The binder covers a surface of an archaeal glutaredoxin domain-containing protein that runs from a cysteine-bearing loop, along a helix rich in charged side chains, to an exposed strand. The binder is an antibody Fv, with its heavy and light chains each numbered sequentially. All structures and outcomes described here come from computation, not from experiment.

Target sequence: MKKTILFVMPSCDKCIDIKRYFDEKNISYKLYNIATIEGMDEFKRIYNKIKDQIKHNPDGSVCIPVVLFFDDKENLINAANSLDEVKRITEHASLRELNQG

Starting design: VH: DVQLQESGPSLVKPSQTLSLTCSVTGDTEGVKDLSWIRKFPGNRLEYMGYVYQDGETEYNPSLKSRISITRDTSKNQYYLDLNSVTTEDTATYYCANKAGSYWGQGTLVTVSA VL: DIVLTQSPATLSVTPGNSVSLSCRASQSVITALHWYQQKSHESPRLLIKYANRLESGIPSRFSGSGSGTDFTLSINSVETEDFGMYFCQQSMNYVTTFGGGTKLEIK

Structure prediction before any mutation:
């Protein structure tokens, strides 16, 4: 995976769990807080590319956290809205590397 | 173990570019993102910016017009360029990994005529 | 930017006594708040990550607490090697910031 993006918001404990997991696993990621102008602008810029692959609440709002995994051609490979989904994505990639070696 | 070491000039004249190198040795796979931090006289720490694993950068907005952080992954080296320095840029400069678990020893750079 | 205000600026303590250092954030950082020690002529040393998680190799007399905007670093039974500067750092926004520091000195 070439690029990982984490979108967070204030008062989001699930966001911190994912952030801590990435820090502990030494996974490189770019952090955007959607409560900031910069974070919201970045989310809006990419939303149409990702909207069909991320989860929404019943009221139509986006489930935060949002984690996006891109390849080296900037194609979206995977998206996640929870730590469990993130772990499955990152640990599956590690298992595939071991099996291919 | 990972070791970080800053290198570069200790004295730079005003209006010039301050250029520093951070060399990473040991288990270099333990450093995927690299940040630059400086400590001013009076013990104030300022986060300058970092370079991500993919080569993208994030800079402190206060420095955005003057700073460049780059890397050479084949040499395990990271570079800081700070343009148009003034005496207010006199500080001890550190490189560190993003998590803050590994720091270089720091290098004092004095900006003086 | 998220401003971190540390208090007191200087804290004098007799070794063996316990102390608490305060860090207050201008906006909520949830638990993305970390503590560093810096002794004279040394680099910063990570003590506590994510408000209350002790970094490997750090003595258990150090502990952290808090969430949101108010955070505390506690040192039970201060030892002579503990004197120096203490800084908090937030990582909630893409631009991380540091507090102004607390100097812990011998009384």
């Amino acid at each position: 995976m070439k690029k990982t993006i984490l979108f967070v918001m204030p008062s989001c404990d699930k966001c911190i769990d994912i952030k801590r997991y990435f820090d502990e696993k030494n996974i490189s990621y770019k952090l955007y807080n959607i409560a900031t102008i910069e974070g919201m602008d970045e989310f809006k810029r990419i939303y149409n590319k990702i909207k069909d692959q991320i989860k929404h609440n019943p009221d139509g709002s986006v489930c935060i956290p949002v984690v996006l995994f891109f390849d080296d051609k900037e194609n979206l490979i995977n998206a996640a809205n929870s730590l469990d989904e993130v772990k499955r994505i990152t640990e599956h990639a590690s298992l595939r590397e071991l099996n291919q070696g | 173990d990972v070791q970080l070491q800053e290198s570069g000039p200790s004295l730079v004249k005003p209006s010039q570019t301050l250029s520093l190198t951070c060399s990473v040795t040991g288990d270099t796979e333990g450093v995927k993102d690299l940040s630059w931090i400086r400590k001013f006289p009076g013990n104030r720490l300022e986060y300058m910016g970092y370079v991500y694993q993919d080569g993208e950068t994030e800079y402190n907005p206060s420095l955005k017009s003057r700073i460049s952080i780059t890397r050479d992954t084949s040499k395990n080296q990271y570079y800081l360029d700070l343009n148009s320095v003034t005496t207010e840029d006199t500080a001890t400069y550190y490189c560190a990994n993003k998590a803050g678990s590994y720091w270089g020893q720091g290098t004092l750079v004095t900006v003086s005529a | 930017d998220i401003v971190l205000t540390q208090s007191p600026a200087t804290l004098s303590v007799t070794p063996g006594n316990s102390v608490s250092l305060s860090c207050r954030a201008s906006q909520s950082v949830i638990t993305a708040l970390h503590w560093y020690q810096q002794k004279s002529h040394e680099s910063p040393r990570l003590l506590i990550k994510y408000a209350n998680r002790l970094e490997s190799g750090i003595p258990s007399r150090f502990s952290g607490s808090g969430s949101g905007t108010d955070f505390t670093l506690s040192i039970n039974s201060v030892e002579t090697e503990d004197f120096g500067m203490y800084f908090c750092q937030q990582s909630m926004n893409y631009v991380t910031t540091f507090g102004g520091g607390t100097k812990l000195e011998i009384k």

At the start, the heavy chain lies along the target's N26, S28, Y29 and K30. The light chain covers the loop from P10 to C12 and the helix bearing I16, K19, R20 and D23, and reaches N33 and E38. Each mutant is built on the running best, initially the starting design, and compared with it.

## Heavy 32 and 52

Heavy K32->D + heavy Y52->W gives much lower predicted affinity. In the running best, K32 of CDR-H1 rests against the target's N26, and Y52 of CDR-H2 lies over its Y29 and K30. The mutant reverses a charge and enlarges a ring, but it has no reliable modelled placement, so neither change can be singled out.

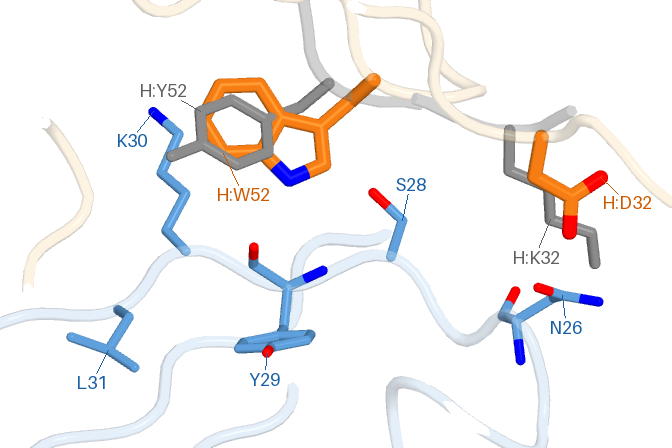
Heavy K32->D + heavy Y52->W near the target's N26, Y29 and K30, with old side chains gray, new ones orange and target residues blue. Here and below, any dashes link polar atoms that lie close in one sampled model; only those that persist from model to model count as bonds in the text.

## Heavy 33 and light 50

With heavy D33->M + light Y50->M, computed binding goes down. D33 hydrogen-bonds to the target's S28. Y50, in CDR-L2, lies across the target's I16, K19 and R20 and hydrogen-bonds to K19 and D23. The new complex is uncertain, but methionine is a poor hydrogen-bonding partner and probably replaces neither polar group.

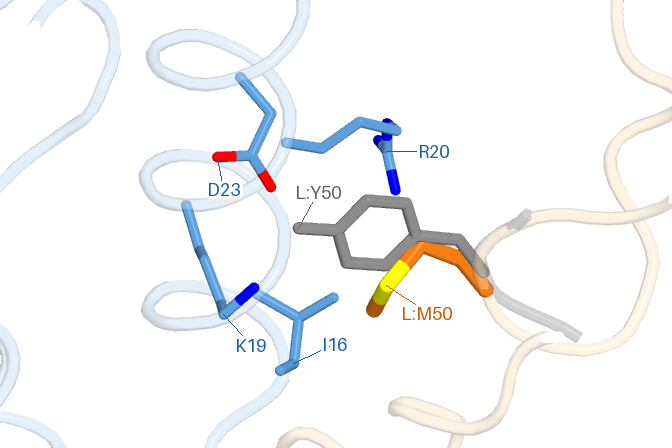
Light Y50->M, laid onto the earlier design's pose, with the target's I16, K19, R20 and D23.

## Heavy 30 and light 50

Heavy G30->L + light Y50->R is predicted to diminish binding greatly. G30 hydrogen-bonds through its backbone to the target's N26, possibly in a conformation that favors glycine. Arginine at light 50 would bring positive charge close to the target's K19 and R20. Both explanations are inferences, since no dependable pose emerges.

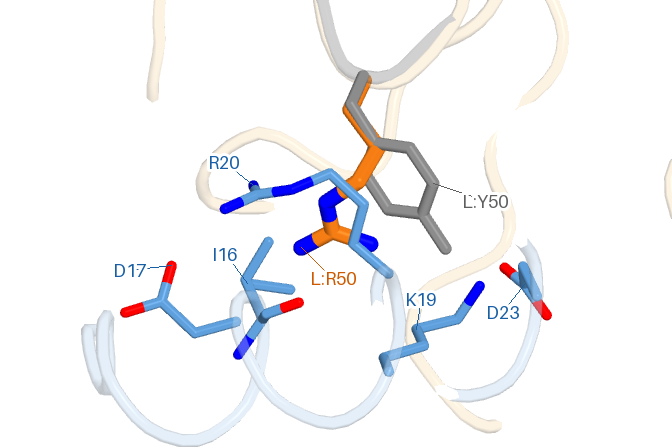
Light Y50->R, laid onto the earlier design's pose, near the target's K19, R20 and D23.

## Heavy 30 and 33

The modelled interaction gets far weaker with heavy G30->W + heavy D33->R. Two small CDR-H1 residues that hydrogen-bond to the target's N26 and S28 give way to very large ones. Crowding is plausible, although the mutant's position on the target is unresolved.

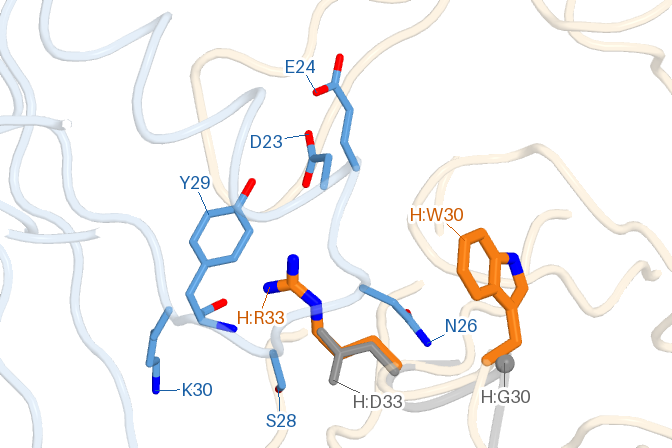
Heavy G30->W + heavy D33->R, laid onto the earlier design's pose, near the target's N26 and S28.

## Heavy 58

Heavy E58->D leaves predicted binding essentially unchanged. This CDR-H2 carboxylate forms a salt bridge with the target's K30 both before and after. The flexible lysine can presumably accommodate a partner that is one methylene shorter. The starting design remains the running best.

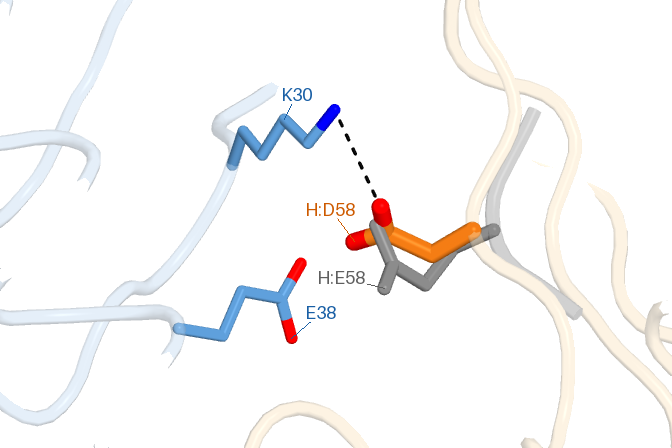
Heavy E58->D with the target's K30 and E38.

## Heavy 52 and light 30

For heavy Y52->L + light I30->T, predicted affinity is far lower. Besides removing the ring over the target's Y29 and K30, this mutant changes the CDR-L1 isoleucine that nestles against its P10, S11, C12 and I16. The smaller, more polar threonine may cover that patch less well, but there is no trustworthy structure in which to check.

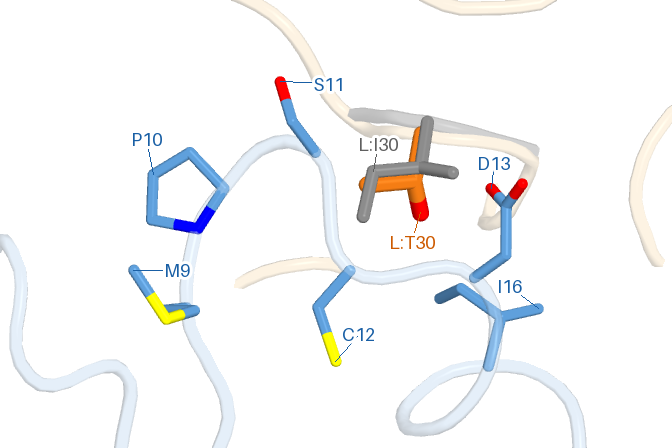
Light I30->T, laid onto the earlier design's pose, near the target's P10, S11, C12 and I16.

## Heavy 52

Predicted binding is about the same with heavy Y52->V. Valine keeps contact with the target's K30 but does not reach Y29. Heavy K98 also loses its packing against Y29, while heavy E58 settles against K30. The aromatic ring thus seems dispensable, which cautions against blaming its loss alone for the previous result. The mutation is not carried forward.

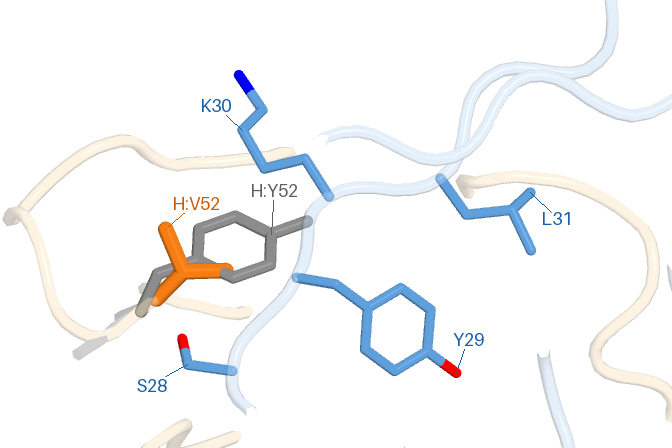
Heavy Y52->V beside the target's Y29 and K30.

## Light 50 and 53

Computed binding goes down sharply for light Y50->N + light R53->K. R53 leans on the target's R20 despite their like charges, and lysine would retain that repulsion. Asparagine at light 50 can hydrogen-bond but lacks the reach and broad face of tyrosine. Lost coverage of the helix is a possible cause, though the mutant cannot be placed with confidence.

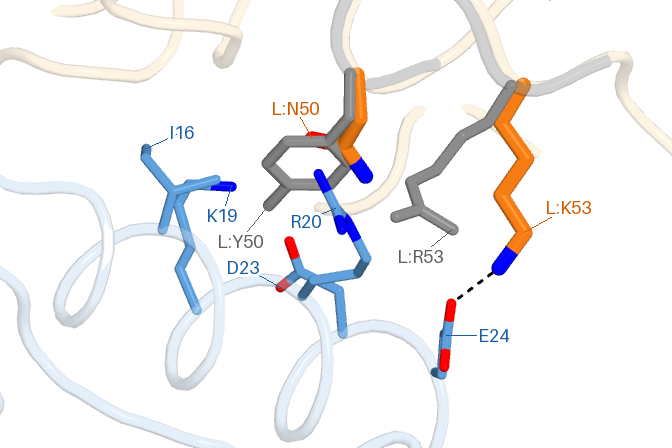
Light Y50->N + light R53->K near the target's I16, K19, R20 and D23.

## Heavy 98 and light 32

Heavy K98->R + light A32->S is predicted to boost binding. In CDR-H3, arginine does what lysine did, lying against the target's Y29 and hydrogen-bonding to its backbone. In CDR-L1, an alanine that only grazed the target's I16 becomes a serine that hydrogen-bonds to K19.

Light S91 adds a backbone hydrogen bond to the same lysine, although light Y50 no longer packs against it, and heavy D54 gains a salt bridge with the target's K30. Surrounding the K19 amino group with oxygen atoms plausibly helps, but the credit cannot be divided between the mutations. Both enter the running best.

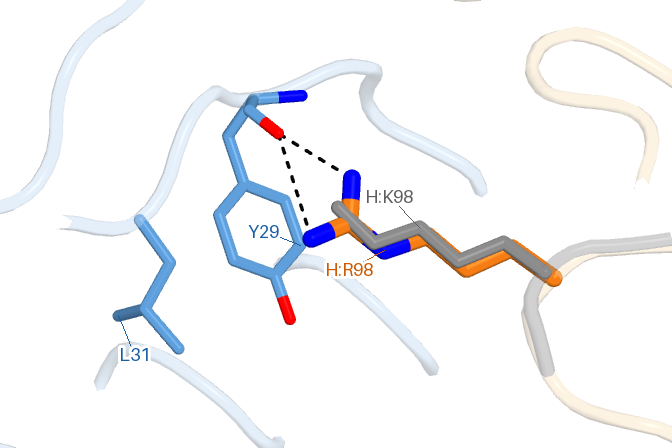
Heavy K98->R with the target's Y29 and L31.

## Heavy 98

With heavy R98->H, predicted binding is greatly reduced. No convincing pose is found, but here a single mutation is responsible. Lysine and arginine both offer a long, positively charged hydrogen-bond donor to the backbone of the target's Y29. Histidine is shorter and mostly neutral, and probably cannot do the same.

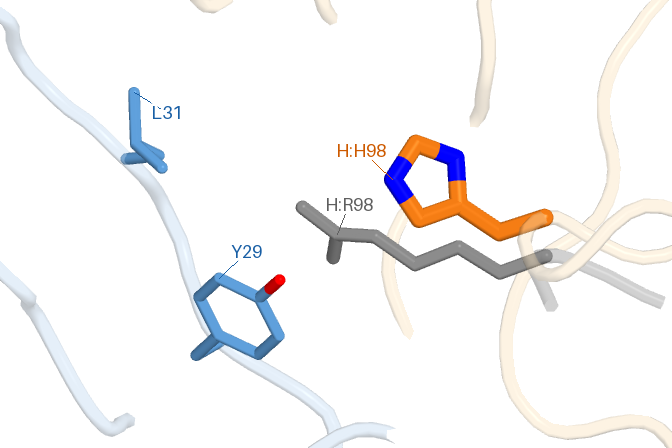
Heavy R98->H near the target's Y29 and L31.

## Heavy 31 and light 92

Heavy V31->G + light M92->Y makes the modelled interaction much weaker. V31 only brushes the target's N26, while M92 of CDR-L3 sits loosely among its V8, M9, I16, K19, L31 and N33. A rigid ring may not fit where methionine does, and glycine may loosen CDR-H1. The modelled complex is too uncertain to distinguish these possibilities.

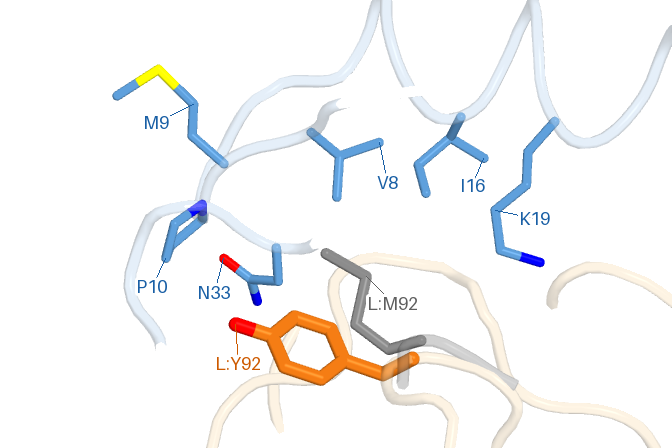
Light M92->Y, laid onto the earlier design's pose, among the target's V8, M9, I16, K19 and N33.

## Heavy 33 and light 50 revisited

Predicted affinity is much lower for heavy D33->E + light Y50->D. The first mutation lengthens the side chain that hydrogen-bonds to the target's S28. The second exchanges a ring spanning its I16, R20 and D23 for a short acid, which could attract K19 but repel D23. With no settled pose, the share of each is unknown.

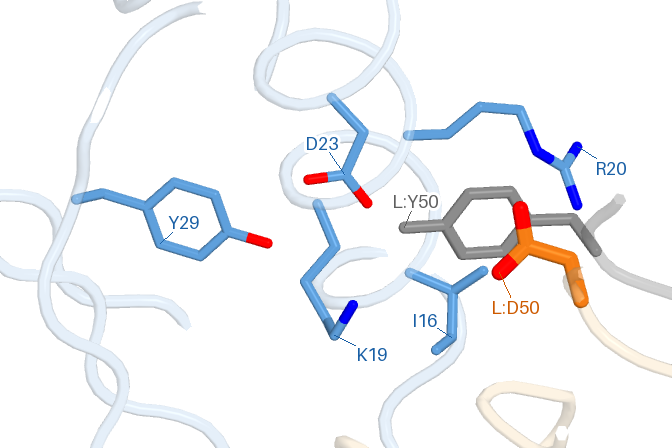
Light Y50->D near the target's I16, K19, R20 and D23.

## Heavy 29 and light 31

Heavy E29->R + light T31->I reduces predicted binding. Heavy 29 keeps its backbone hydrogen bond to the target's N26, and the new isoleucine presses against the target's I16, which threonine hardly reached. Light M92 also meets I16, heavy K32 hydrogen-bonds to the N26 backbone, and light R53 forms a salt bridge with the target's E24. These apparent gains do not explain the decline.

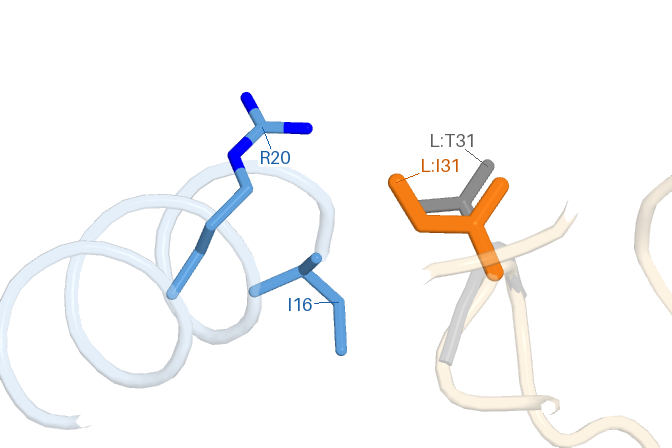
Light T31->I with the target's I16 and R20.

## Heavy 29 and 99

Computed binding goes up with heavy E29->S + heavy A99->T. Serine preserves the hydrogen bond to the target's N26, which needs only the backbone. In CDR-H3, threonine reaches the target's D23, whereas alanine had no consistent contact. Heavy K32 gains a hydrogen bond to the N26 backbone, and light M92 meets the target's V8.

The added contact with D23 is a reasonable explanation, though neither mutation is tested alone. This mutant becomes the running best.

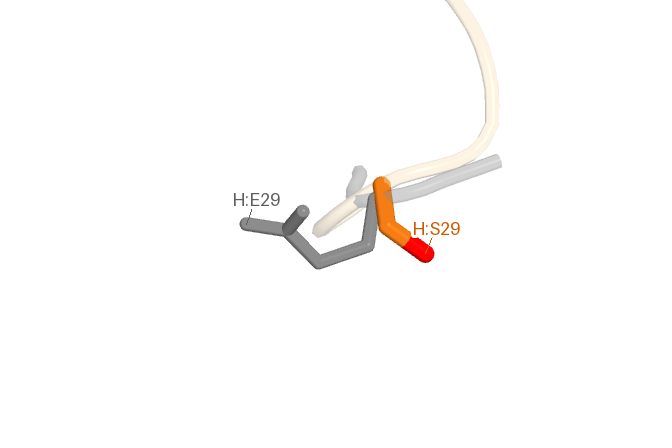
Heavy E29->S, with no target residue close enough to be drawn.

## Heavy 99 and light 30

Under heavy T99->N + light I30->Q, the modelled interaction gets weaker. Asparagine stays against the target's D23 and hydrogen-bonds to its backbone. Glutamine hydrogen-bonds to the backbone of the target's S11 and C12, but gives up the packing that isoleucine had with C12. Light M92 loses the target's V8, and light N93 loses its hydrogen bond to N33. The new polar contacts may not repay these losses and the cost of shedding water.

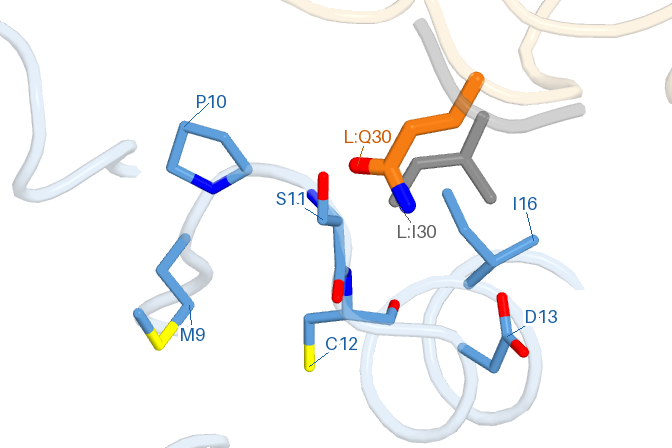
Light I30->Q beside the target's S11, C12 and I16.

## Heavy 98 and light 93

Heavy R98->K + light N93->G is predicted to diminish binding. Lysine still hydrogen-bonds to the backbone of the target's Y29 but no longer packs against that residue, and glycine cannot replace the hydrogen bond from N93 to the target's N33. Heavy Q53 also loses its backbone bond to the target's S28, while light M92 gains contact with I16. Either mutation could account for the drop.

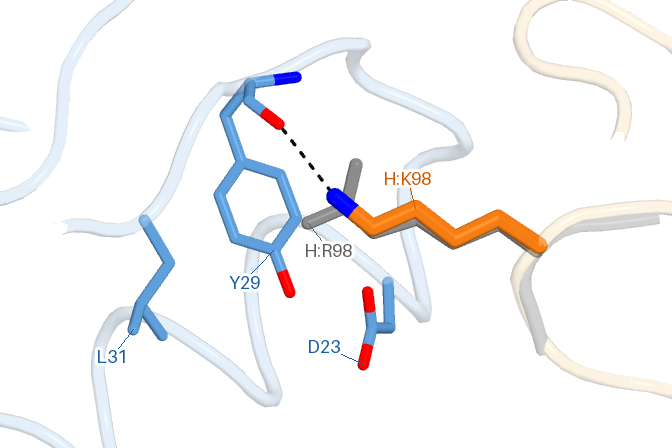
Heavy R98->K with the target's D23, Y29 and L31.

## Heavy 32 and light 50

Predicted affinity is lower with heavy K32->Q + light Y50->E. Glutamine still touches the target's N26 but loses the hydrogen bond to its backbone. Glutamate forms a salt bridge with the target's R20, yet gives up tyrosine's contacts with I16 and K19 and puts negative charge beside D23, formerly a hydrogen-bond partner. Elsewhere, light N93 shifts its bond to the backbone of the target's N33, and heavy E58 meets Y32. On a helix bearing both charges, a salt bridge seems a poor exchange for a broad, neutral ring.

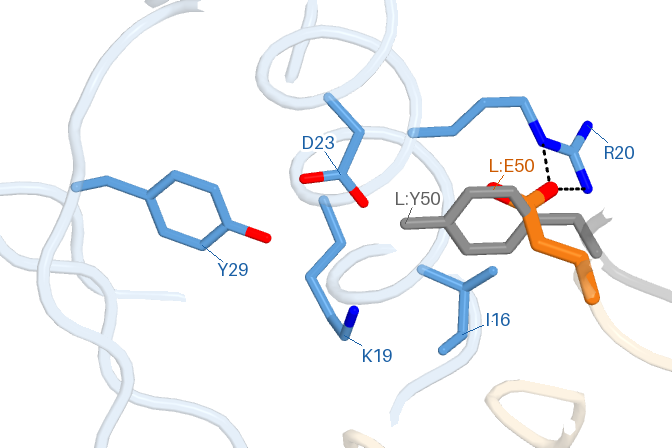
Light Y50->E near the target's I16, K19, R20 and D23.

## Light 94

Light Y94->E improves predicted binding. In the running best, this CDR-L3 tyrosine only skims the target's L31. Glutamate fits against the target's Y32, T36 and E38, and hydrogen-bonds to T36 and to the backbone of N33 and G39. Backbone amides and a hydroxyl are good partners for a carboxylate, and they apparently outweigh the nearby like charge of E38. The mutation is carried forward.

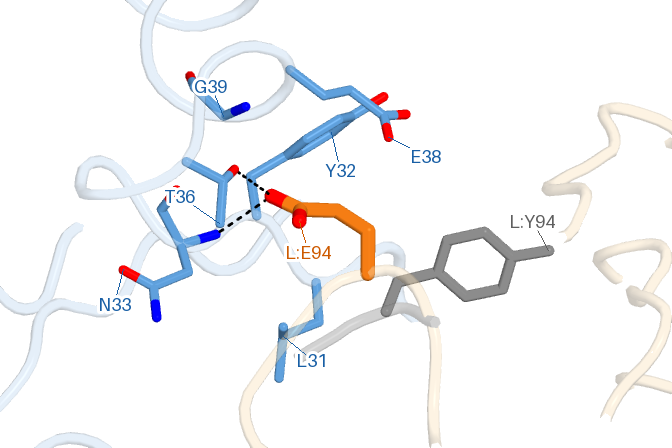
Light Y94->E among the target's Y32, N33, T36, E38 and G39.

## What the target wants from a binder

The best design overall carries heavy E29->S + heavy K98->R + heavy A99->T + light A32->S + light Y94->E, and its predicted affinity is much higher than that of the starting design.

Final design: VH: DVQLQESGPSLVKPSQTLSLTCSVTGDTSGVKDLSWIRKFPGNRLEYMGYVYQDGETEYNPSLKSRISITRDTSKNQYYLDLNSVTTEDTATYYCANRTGSYWGQGTLVTVSA VL: DIVLTQSPATLSVTPGNSVSLSCRASQSVITSLHWYQQKSHESPRLLIKYANRLESGIPSRFSGSGSGTDFTLSINSVETEDFGMYFCQQSMNEVTTFGGGTKLEIK

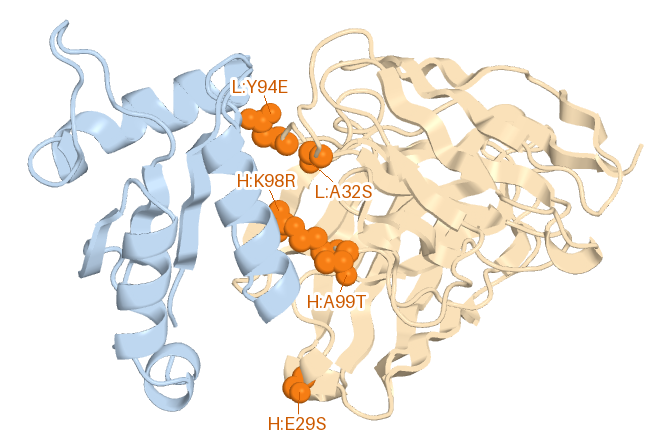
The whole final complex, with the target pale blue, the binder pale orange and the side chains that differ from the start shown as orange spheres.

Along the target's helix, the predictions favor neutral side chains that combine close fit with hydrogen bonding: tyrosine at light 50 across I16, K19, R20 and D23, serines at light 32 and 91 around K19, and threonine at heavy 99 against D23. Every mutant lacking that tyrosine has lower predicted affinity, although each carries a second mutation. Beside the helix, they favor keeping nonpolar isoleucine at light 30 and flexible methionine at light 92.

Along the strand and its adjoining loops, the predictions favor a long cationic donor at heavy 98, probably arginine, for the Y29 backbone, and glutamate at light 94 for the donors of N33, T36 and G39. Heavy K32, heavy D33 and light N93 supply hydrogen bonds to N26, S28 and N33. Acids at heavy 54 and 56 pair with the target's K30, while heavy 52 tolerates valine and heavy 58 tolerates aspartate.

The clearest thing to avoid is histidine at heavy 98. On the weaker evidence of paired mutations, the predictions also disfavor bulk at heavy 30 and 33, a ring at light 92, polar replacements at light 30 and charge at light 50. An added hydrogen bond or salt bridge does not by itself ensure higher predicted affinity, so each should be weighed against the contacts it displaces.